# Side-chain swaps in an antibody Fv modelled against a bacterial DUF523 domain-containing protein

Target, a bacterial DUF523 domain-containing protein: MRYALISSCLIGLNTKYDGTNNLRKEVVERLKNEYILIPICPEQLGGLPTPRNPCEIKDGRVIDITGRDFTDNFYKGAYEALKLASFFGAQIAFLKSKSPSCGCGKIYDGSFSGELVEGNGITAAVFMQNGIKVVCID

Starting Fv (heavy chain H: and light chain L:, each numbered sequentially; target residues carry no prefix): VH: EVQLVESGAEVKKPGSSVKVSCKASGGLFRYPENTWVRQAPGQGLEWVGGFIPFDDKRNYAQKFQGRVTITADESTSTAYMELTSLTSEDTAVYYCARDPVVKNIKDSPWGQGTLVTVSS VL: DIQLTQSPSSLSASVGDRVTITCQASQDIRNVLNWYQQKPGKAPNLLIYDASYLHTGVPSRFRGSGSGTDFTFTISSLQPEDIATYYCQQDLGHRVTFGQGTRLEIK

This is the structural model for those sequences.
């Protein structure tokens, strides 16, 4: 079986910004049959606590709802996660959709209004450019 | 928004070196890749190399390996491309570009281009 | 390194026509394929990234599709300002390749 990365909140770890999770039990059980899953939380790998304020991407910067800039933390976390993928030889990652770190295809537009735009989160984008297939999980 | 301003045109003799600068204003400097692309008169685009300041990672096109060095100074937000052992085949416009990892932003700028002419 | 082959190398079309340009990669590059427009005397401009996403501010008449090795760029209704040379570009693994370009002209 091959290694794959997975957003830790999807397997039930309480690493979401509000201290909860995004457990997707049926999806995770199917993935466990095909992969050895390595949980990651790029926001924590980048030095952010749980809980923390929610963030969105605006104009290439990652800002929280109070206007504080966490772009450095998000990039640090993405590159730490990339090191982990390289260490295990993982070529695929299952990431939580819409996240400013893990989202792919659609992300929030930076207005904290629930509006979506085309685009990828920081970790998803770093993974794609470095040859890791990204599959986003709702 | 991000603007990239390159150094001025240069005329060089064969066997010499050229160092082109690319000063960025605005935006993040550490994370976007500083990419260099050249275009000979009437020809297509040719990648020279790139450099990511954040992780100190450099990649050069095979044909330039050993002749090109790409560096950056974060304190001045300036990237540099130095090409040595010039021949007339190196005559081209040299562009710098800043390729952000997150491409859903407005910033994907290119410099204005630097004409390097190599003639005897 | 990965080779990109564009077709056609040049193209003439009328205003309002649908224009299609293809790009074939020598190996699987997933969706890591971008499309650039270069007008005479100017630096290239990014139009489409990661095969299908429009860069900010790019008109919706431009569209990209494909994955793996076969990619397509389409202008749904050609406008006079679309006269340019178009390049596909891949940057998988931070090693960049451009297609040879497609020169687009108005009849």
């Amino acid at each position: 079986m091959r290694y794959a990365l997975i957003s830790s909140c999807l397997i039930g770890l309480n690493t979401k910004y509000d201290g909860t999770n995004n457990l997707r039990k049926e999806v995770v059980e199917r993935l466990k049959n095909e992969y050895i899953l390595i949980p990651i939380c790029p926001e924590q790998l980048g030095g952010l606590p749980t809980p923390r304020n929610p963030c969105e991407i605006k104009d290439g910067r990652v800002i929280d709802i109070t206007g504080r800039d966490f772009t450095d933390n998000f990039y640090k976390g993405a590159y730490e996660a990339l090191k982990l993928a390289s260490f295990f030889g993982a070529q695929i990652a299952f990431l939580k959709s819409k996240s400013p770190s893990c989202g792919c295809g659609k992300i929030y537009d930076g207005s904290f209004s629930g509006e979506l735009v085309e685009g990828n989160g920081i970790t998803a984008a770093v993974f794609m450019q470095n040859g890791i297939k990204v599959v986003c999980i709702d | 928004e991000v603007q990239l301003v390159e150094s001025g045109a240069e005329v060089k003799k064969p066997g010499s070196s050229v160092k082109v600068s690319c000063k960025a204003s605005g935006g993040l400097f550490r994370y976007p890749e500083n990419t260099w692309v050249r275009q000979a008169p009437g020809q297509g685009l040719e990648w020279v190399g790139g450099f990511i300041p954040f992780d100190d990672k450099r990649n050069y096109a095979q044909k330039f390996q050993g002749r090109v060095t790409i560096t950056a100074d974060e304190s001045t937000s300036t990237a540099y491309m130095e090409l040595t052992s010039l021949t007339s085949e190196d005559t081209a416009v040299y562009y710098c570009a800043r390729d952000p990892v997150v491409k859903n932003i407005k910033d994907s700028p290119w410099g204005q281009g630097t004409l390097v002419t190599v003639s005897s | 390194d990965i080779q990109l082959t564009q077709s056609p190398s040049s193209l003439s079309a009328s205003v309002g026509d649908r224009v299609t340009i293809t790009c074939q990669a020598s190996q699987d590059i997933r969706n890591v394929l971008n499309w650039y427009q270069q007008k005479p005397g100017k630096a290239p401009n990014l139009l489409i990234y990661d095969a299908s996403y429009l860069h900010t501010g790019v008109p919706s008449r431009f569209r990209g599709s494909g994955s793996g090795t076969d990619f397509t760029f389409t202008i749904s209704s050609l406008q006079p300002e679309d006269i340019a040379t178009y390049y596909c570009q891949q940057d998988l693994g931070h090693r960049v390749t451009f297609g040879q370009g497609t020169r687009l002209e108005i009849k």

All structures were predicted, and every effect on binding was judged by computation from the modelled interfaces, not by measurement.

(1) H:N104W/L:V32E replaced a CDR-H3 asparagine that lay against target G119 and a CDR-L1 valine that grazed M128. The pair was computed to be unfavorable, and the starting Fv remained the working design. The variant could not be placed reliably on the target, so its contacts could not show whether the added bulk or the added charge was responsible.

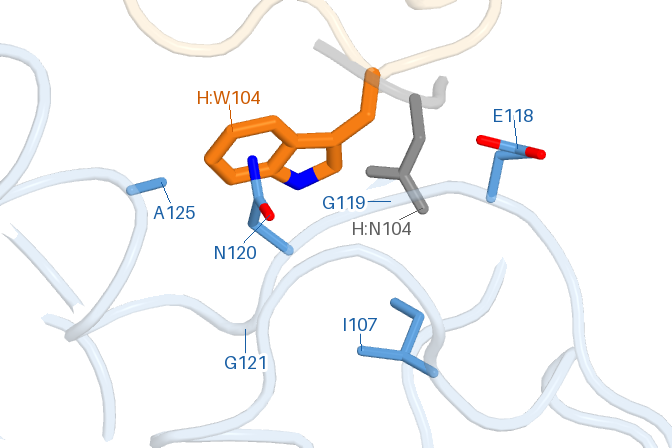
H:N104W overlaid on the earlier pose, with the old side chain gray, the new one orange and target residues, including E118, G119 and N120, blue. The close-ups each come from a single predicted structure, whose polar contacts are dashed; some don't hold up in repeat predictions, and the text doesn't count them.

(2) H:Y31R/L:R30K altered CDR-H1 and CDR-L1. H:Y31 had hydrogen-bonded to target D72 and rested against D72 and Y75, while L:R30 had touched K133. This design was computed to be strongly unfavorable and was dropped. No dependable binding geometry emerged. Loss of the aromatic ring against the target helix was a plausible but unproven cause.

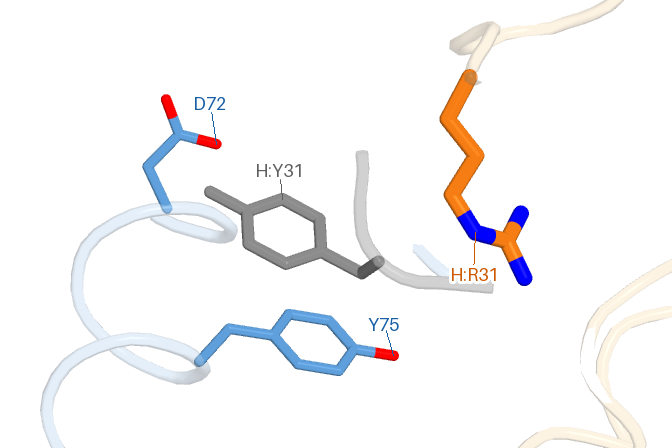
H:Y31R overlaid on the earlier pose, beside target D72 and Y75.

(3) In H:V102I/L:R30G, the outgoing CDR-H3 valine had contacted target I122, and the CDR-L1 arginine K133. The combination was computed to be favorable and became the working design. H:I102 stayed against I122, whereas L:G30 made no lasting contact. The larger aliphatic group may have fitted better, or removing an arginine beside a lysine may have eased charge repulsion.

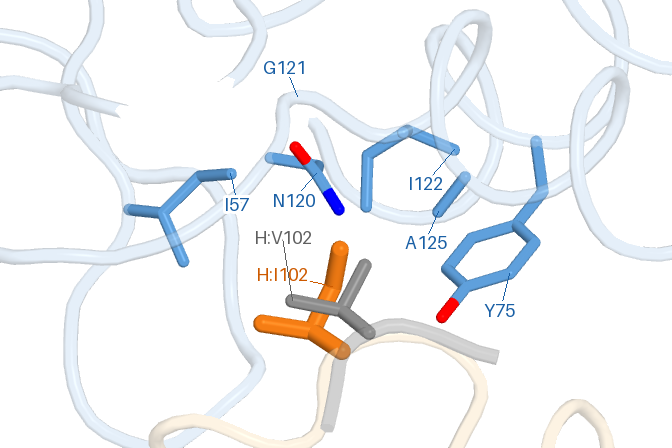
H:V102I among target I57, Y75, I122 and A125.

(4) H:R30Y/H:D55F exchanged a CDR-H1 arginine, salt-bridged to target D72, and a CDR-H2 aspartate at the fringe of Y79. Computed to be unfavorable, the swaps were not kept. H:F55 spread across Y79, L82 and K83, but H:Y30 found no stable partner, and hydrogen bonds from H:Y31 to D72 and H:N104 to the E118 backbone disappeared. Losing the salt bridge may have outweighed the new packing.

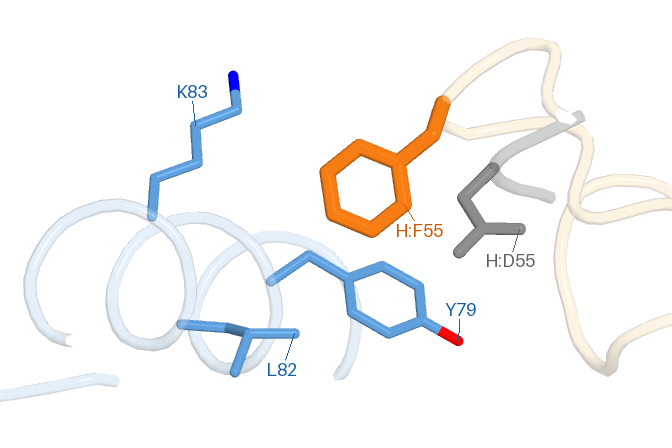
H:D55F with target Y79, L82 and K83.

(5) H:P100L/L:Y53R changed a CDR-H3 proline with no persistent target contact and a CDR-L2 tyrosine lying against target E118. The result was computed to be favorable, and both swaps were carried forward. The new contacts were faint: H:L100 brushed Y75, and L:R53 brushed G105 and E118. H:I102 also reached G60. Removing proline may have let the loop settle, and arginine may have suited the acidic E118, but neither was tested alone.

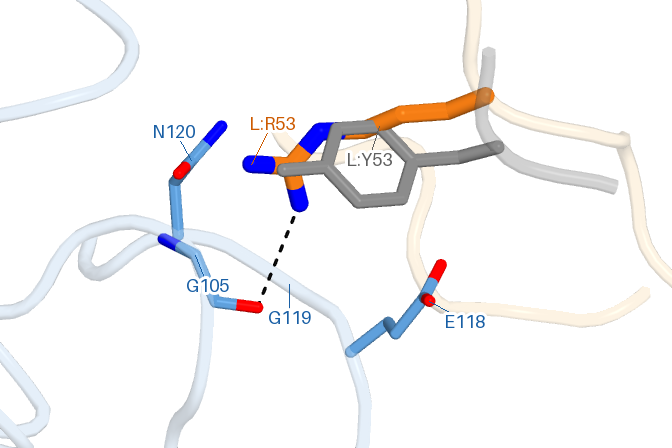
L:Y53R near target G105, E118, G119 and N120.

(6) Before H:F54Y/H:I105S, the CDR-H2 phenylalanine had covered target Y75, K76 and Y79, and the CDR-H3 isoleucine had lain on D59 and G60. This pair was computed to be favorable and entered the working design. H:Y54 retained K76 and Y79 and hydrogen-bonded to E80, while H:S105 hydrogen-bonded to D59. H:Y31 gained packing with K76 and Y79, as did H:L100 with Y75, although H:L28 left R61. Each swap offered a hydroxyl to a carboxylate, a likely source of the joint gain.

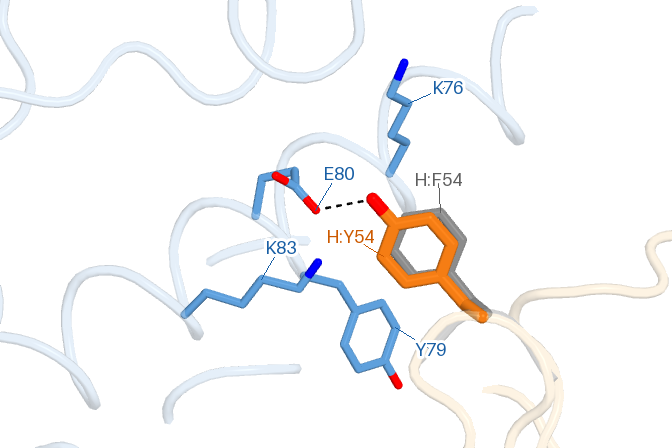
H:F54Y with target K76, Y79, E80 and K83, the earlier binder overlaid on the new pose.

(7) L:H94G removed a CDR-L3 side chain that had hydrogen-bonded to target N130. The effect was computed to be about neutral, so the working design kept its histidine. L:G94 did not engage the target, and contacts of H:V101 with Y75 and L:R53 with G119 lapsed. A new backbone hydrogen bond between L:D91 and Q129, along with packing of H:L28 against T71, may have compensated.

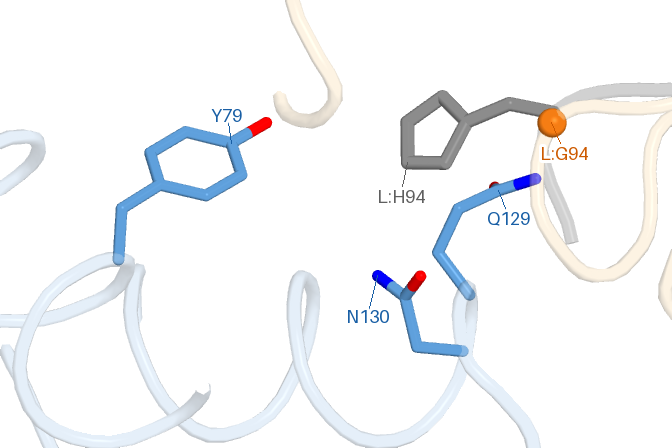
L:H94G beside target Y79, Q129 and N130.

(8) H:K103Y/H:D107N took two charges out of CDR-H3. The lysine had only skimmed target D59 and G60, whereas the aspartate had formed a salt bridge with R61. The design was computed to be markedly unfavorable and was set aside. H:Y103 had no consistent partner, and H:N107 just reached G60. H:I102 lost its backbone hydrogen bond to Y75 and its contact with A125, and H:S105 lost its bond to D59. The charges probably helped seat the loop, with the salt bridge the clearer candidate.

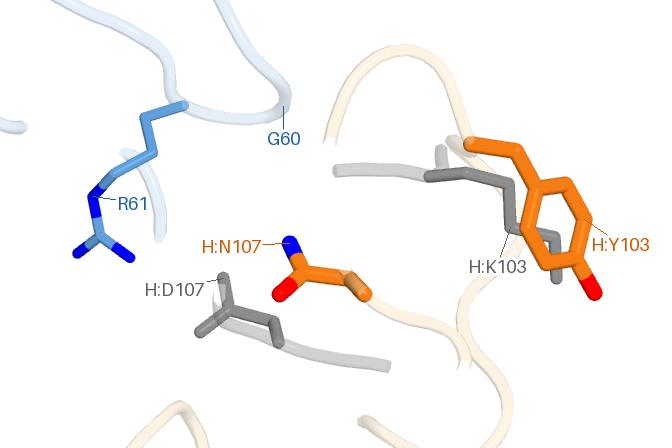
H:K103Y/H:D107N with target G60 and R61.

(9) H:D55L replaced the CDR-H2 aspartate, which at this stage made no sustained contact with the target. The swap was computed to be favorable and was adopted. H:L55 and H:I52 both settled against target Y79, H:Y31 gained a backbone hydrogen bond with Y79, and H:K57 bonded to N130. A nonpolar side chain apparently suited the aromatic ring better than a carboxylate did. This also suggested, without proving, that H:R30Y had been the liability in design 4.

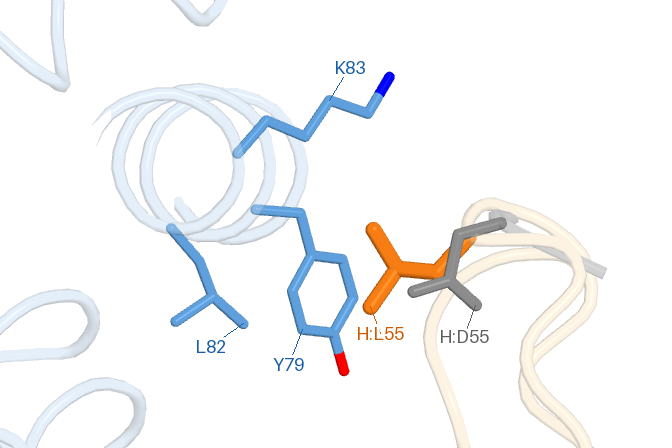
H:D55L beside target Y79, L82 and K83.

(10) H:L100Y/H:V101G changed adjacent CDR-H3 residues. Both had touched target Y75, and the valine had also met A125, V126 and Q129. The outcome was computed to be unfavorable, leaving the working design unchanged. H:Y100 only grazed Y75, and H:G101 offered just a backbone hydrogen bond to it. H:L28 reached T71, but H:I102 left A125, and the bonds from H:Y31 to D72 and H:K57 to N130 were lost. Glycine probably left a nonpolar patch uncovered, though the larger tyrosine may have contributed.

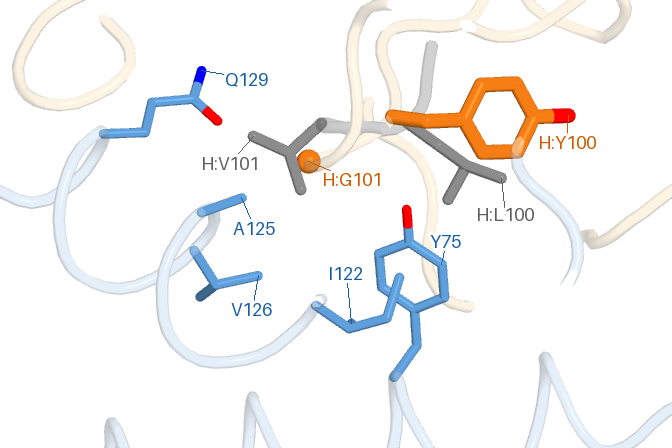
H:L100Y/H:V101G among target Y75, A125, V126 and Q129.

(11) H:I52L/L:H94G involved a CDR-H2 isoleucine resting on target Y79 and the histidine that contacted Q129 and bonded to N130. No appreciable change was computed, and neither swap was retained. H:L52 still met Y79, while L:G94 was disengaged. H:V101 lost contact with Y75, and the two hydrogen bonds gained in design 9 vanished, suggesting that those bonds mattered little.

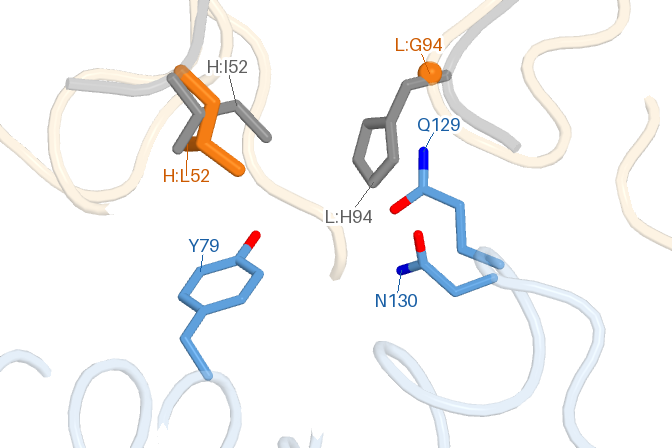
H:I52L/L:H94G with target Y79, Q129 and N130.

(12) H:I102L/H:N104G lay within CDR-H3. The isoleucine had contacted target I122 and A125 and made a backbone hydrogen bond to Y75, and the asparagine had rested on D59 and G60. The pair was computed to be roughly neutral and was not adopted. H:L102 kept the bond and I122, trading A125 for I57 and G60, while H:G104 only skimmed D59 and G60. The nonpolar site seemed to accept either isomer.

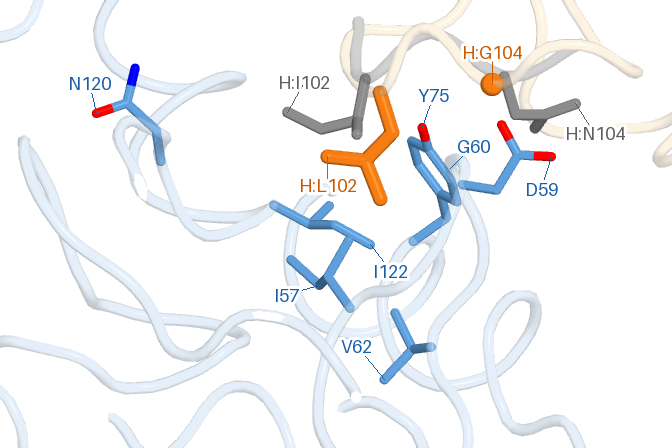
H:I102L/H:N104G near target I57, D59, G60, Y75 and I122.

(13) H:I52L/H:I102L exchanged two isoleucines, the first against target Y79 and the second against I122 and A125, with a backbone bond to Y75. The computed effect was negligible, and the working design stood. H:L52 held Y79, and H:L102 touched I57 and I122 and kept its bond. The two hydrogen bonds from design 9 were lost, as was the contact of H:N104 with D59. Preserved aliphatic packing was apparently sufficient.

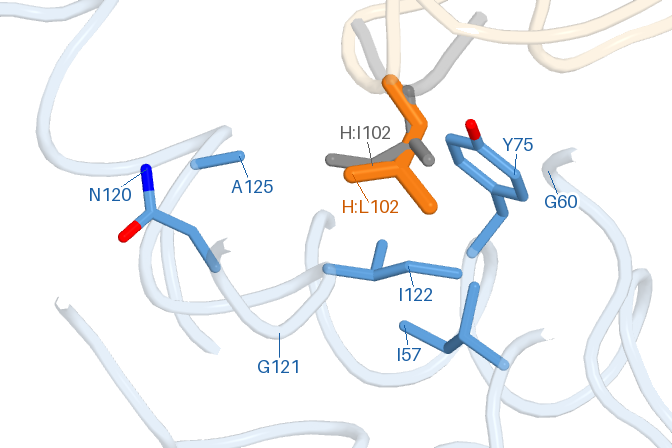
H:I102L among target I57, Y75, I122 and A125.

(14) In H:Y54P/H:L100F, the CDR-H2 tyrosine had lain along target K76, Y79 and E80 and hydrogen-bonded to E80, and the CDR-H3 leucine had met Y75. These swaps were computed to be highly unfavorable and were discarded. H:F100 still contacted Y75, but H:P54 reached only Y79. H:Y31 lost its bonds to D72 and Y79, and H:K57 its bond to N130. Proline removed both aromatic surface and hydroxyl and may have distorted the loop, although a cost from phenylalanine could not be excluded.

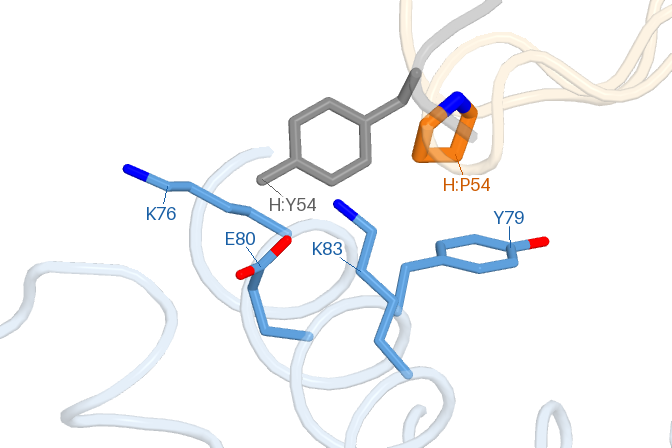
H:Y54P with target K76, Y79, E80 and K83.

(15) H:N104G alone removed the CDR-H3 side chain lying against target D59 and G60. It was computed to be essentially neutral, and the asparagine stayed. Glycine made only glancing contact with those residues, and the bond from H:Y31 to D72 lapsed. As in design 12, the asparagine side chain appeared to contribute little.

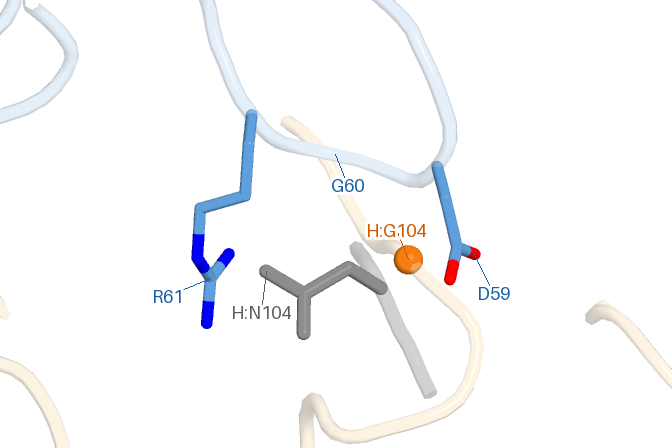
H:N104G beside target D59, G60 and R61.

(16) H:L55V/H:L100I replaced the CDR-H2 leucine on target Y79 and the CDR-H3 leucine on Y75. The design was computed to be strongly unfavorable and was rejected. Both new residues kept those partners, but H:I52 left Y79 and the hydrogen bonds from design 9 disappeared. Because neutral designs had also lost those bonds, the contacts did not fully explain so large a penalty. Branching at the β-carbon may have disturbed one or both loops.

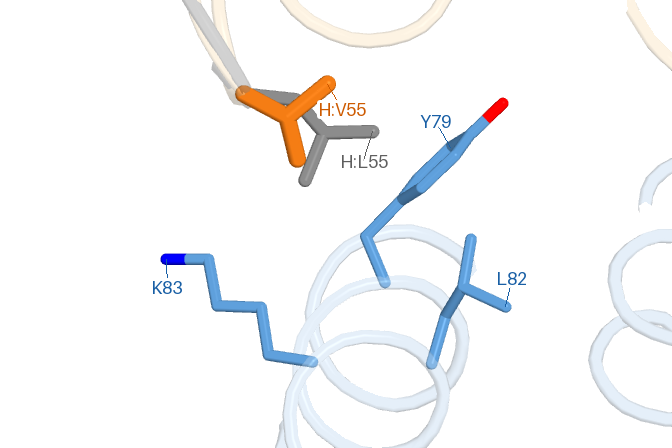
H:L55V with target Y79, L82 and K83.

Design 9 was the best overall, carrying H:F54Y/H:D55L/H:P100L/H:V102I/H:I105S/L:R30G/L:Y53R. It was computed to be far more favorable than the starting Fv, and its interface was predicted with confidence.

Final sequence: VH: EVQLVESGAEVKKPGSSVKVSCKASGGLFRYPENTWVRQAPGQGLEWVGGFIPYLDKRNYAQKFQGRVTITADESTSTAYMELTSLTSEDTAVYYCARDLVIKNSKDSPWGQGTLVTVSS VL: DIQLTQSPSSLSASVGDRVTITCQASQDIGNVLNWYQQKPGKAPNLLIYDASRLHTGVPSRFRGSGSGTDFTFTISSLQPEDIATYYCQQDLGHRVTFGQGTRLEIK

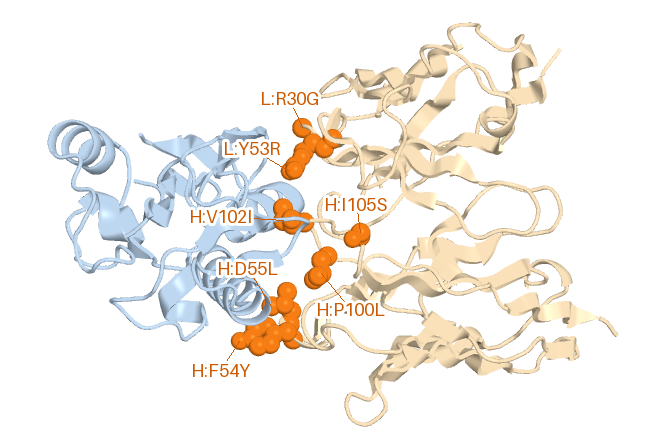
The final complex, with the target pale blue, the binder pale orange and the side chains changed from the start shown as orange spheres.

The predictions favored a binder that covered the target helix bearing Y75 and Y79 with aromatic and aliphatic side chains. These were tyrosine at H:31, tyrosine at H:54 with its hydroxyl reaching E80, and leucines at H:55 and H:100. Only H:D55L was computed to be favorable in isolation. The adjoining patch of I122, A125 and V126 suited valine at H:101 and isoleucine or leucine at H:102, and either isomer also served at H:52 against Y79. Around D59 and R61, the models favored polar partners, namely serine at H:105 and a salt-bridging aspartate at H:107. CDR-L3 met Q129 and N130, but the L:H94 side chain appeared dispensable, as did that of H:N104.

The predictions most disfavored designs that replaced H:Y31 with arginine or H:Y54 with proline, neutralized H:K103 and H:D107, or put β-branched residues at H:55 and H:100. Designs containing H:V101G, H:R30Y or H:N104W/L:V32E also lost ground. All these cautions came from paired swaps, so they applied most firmly to the combinations tested.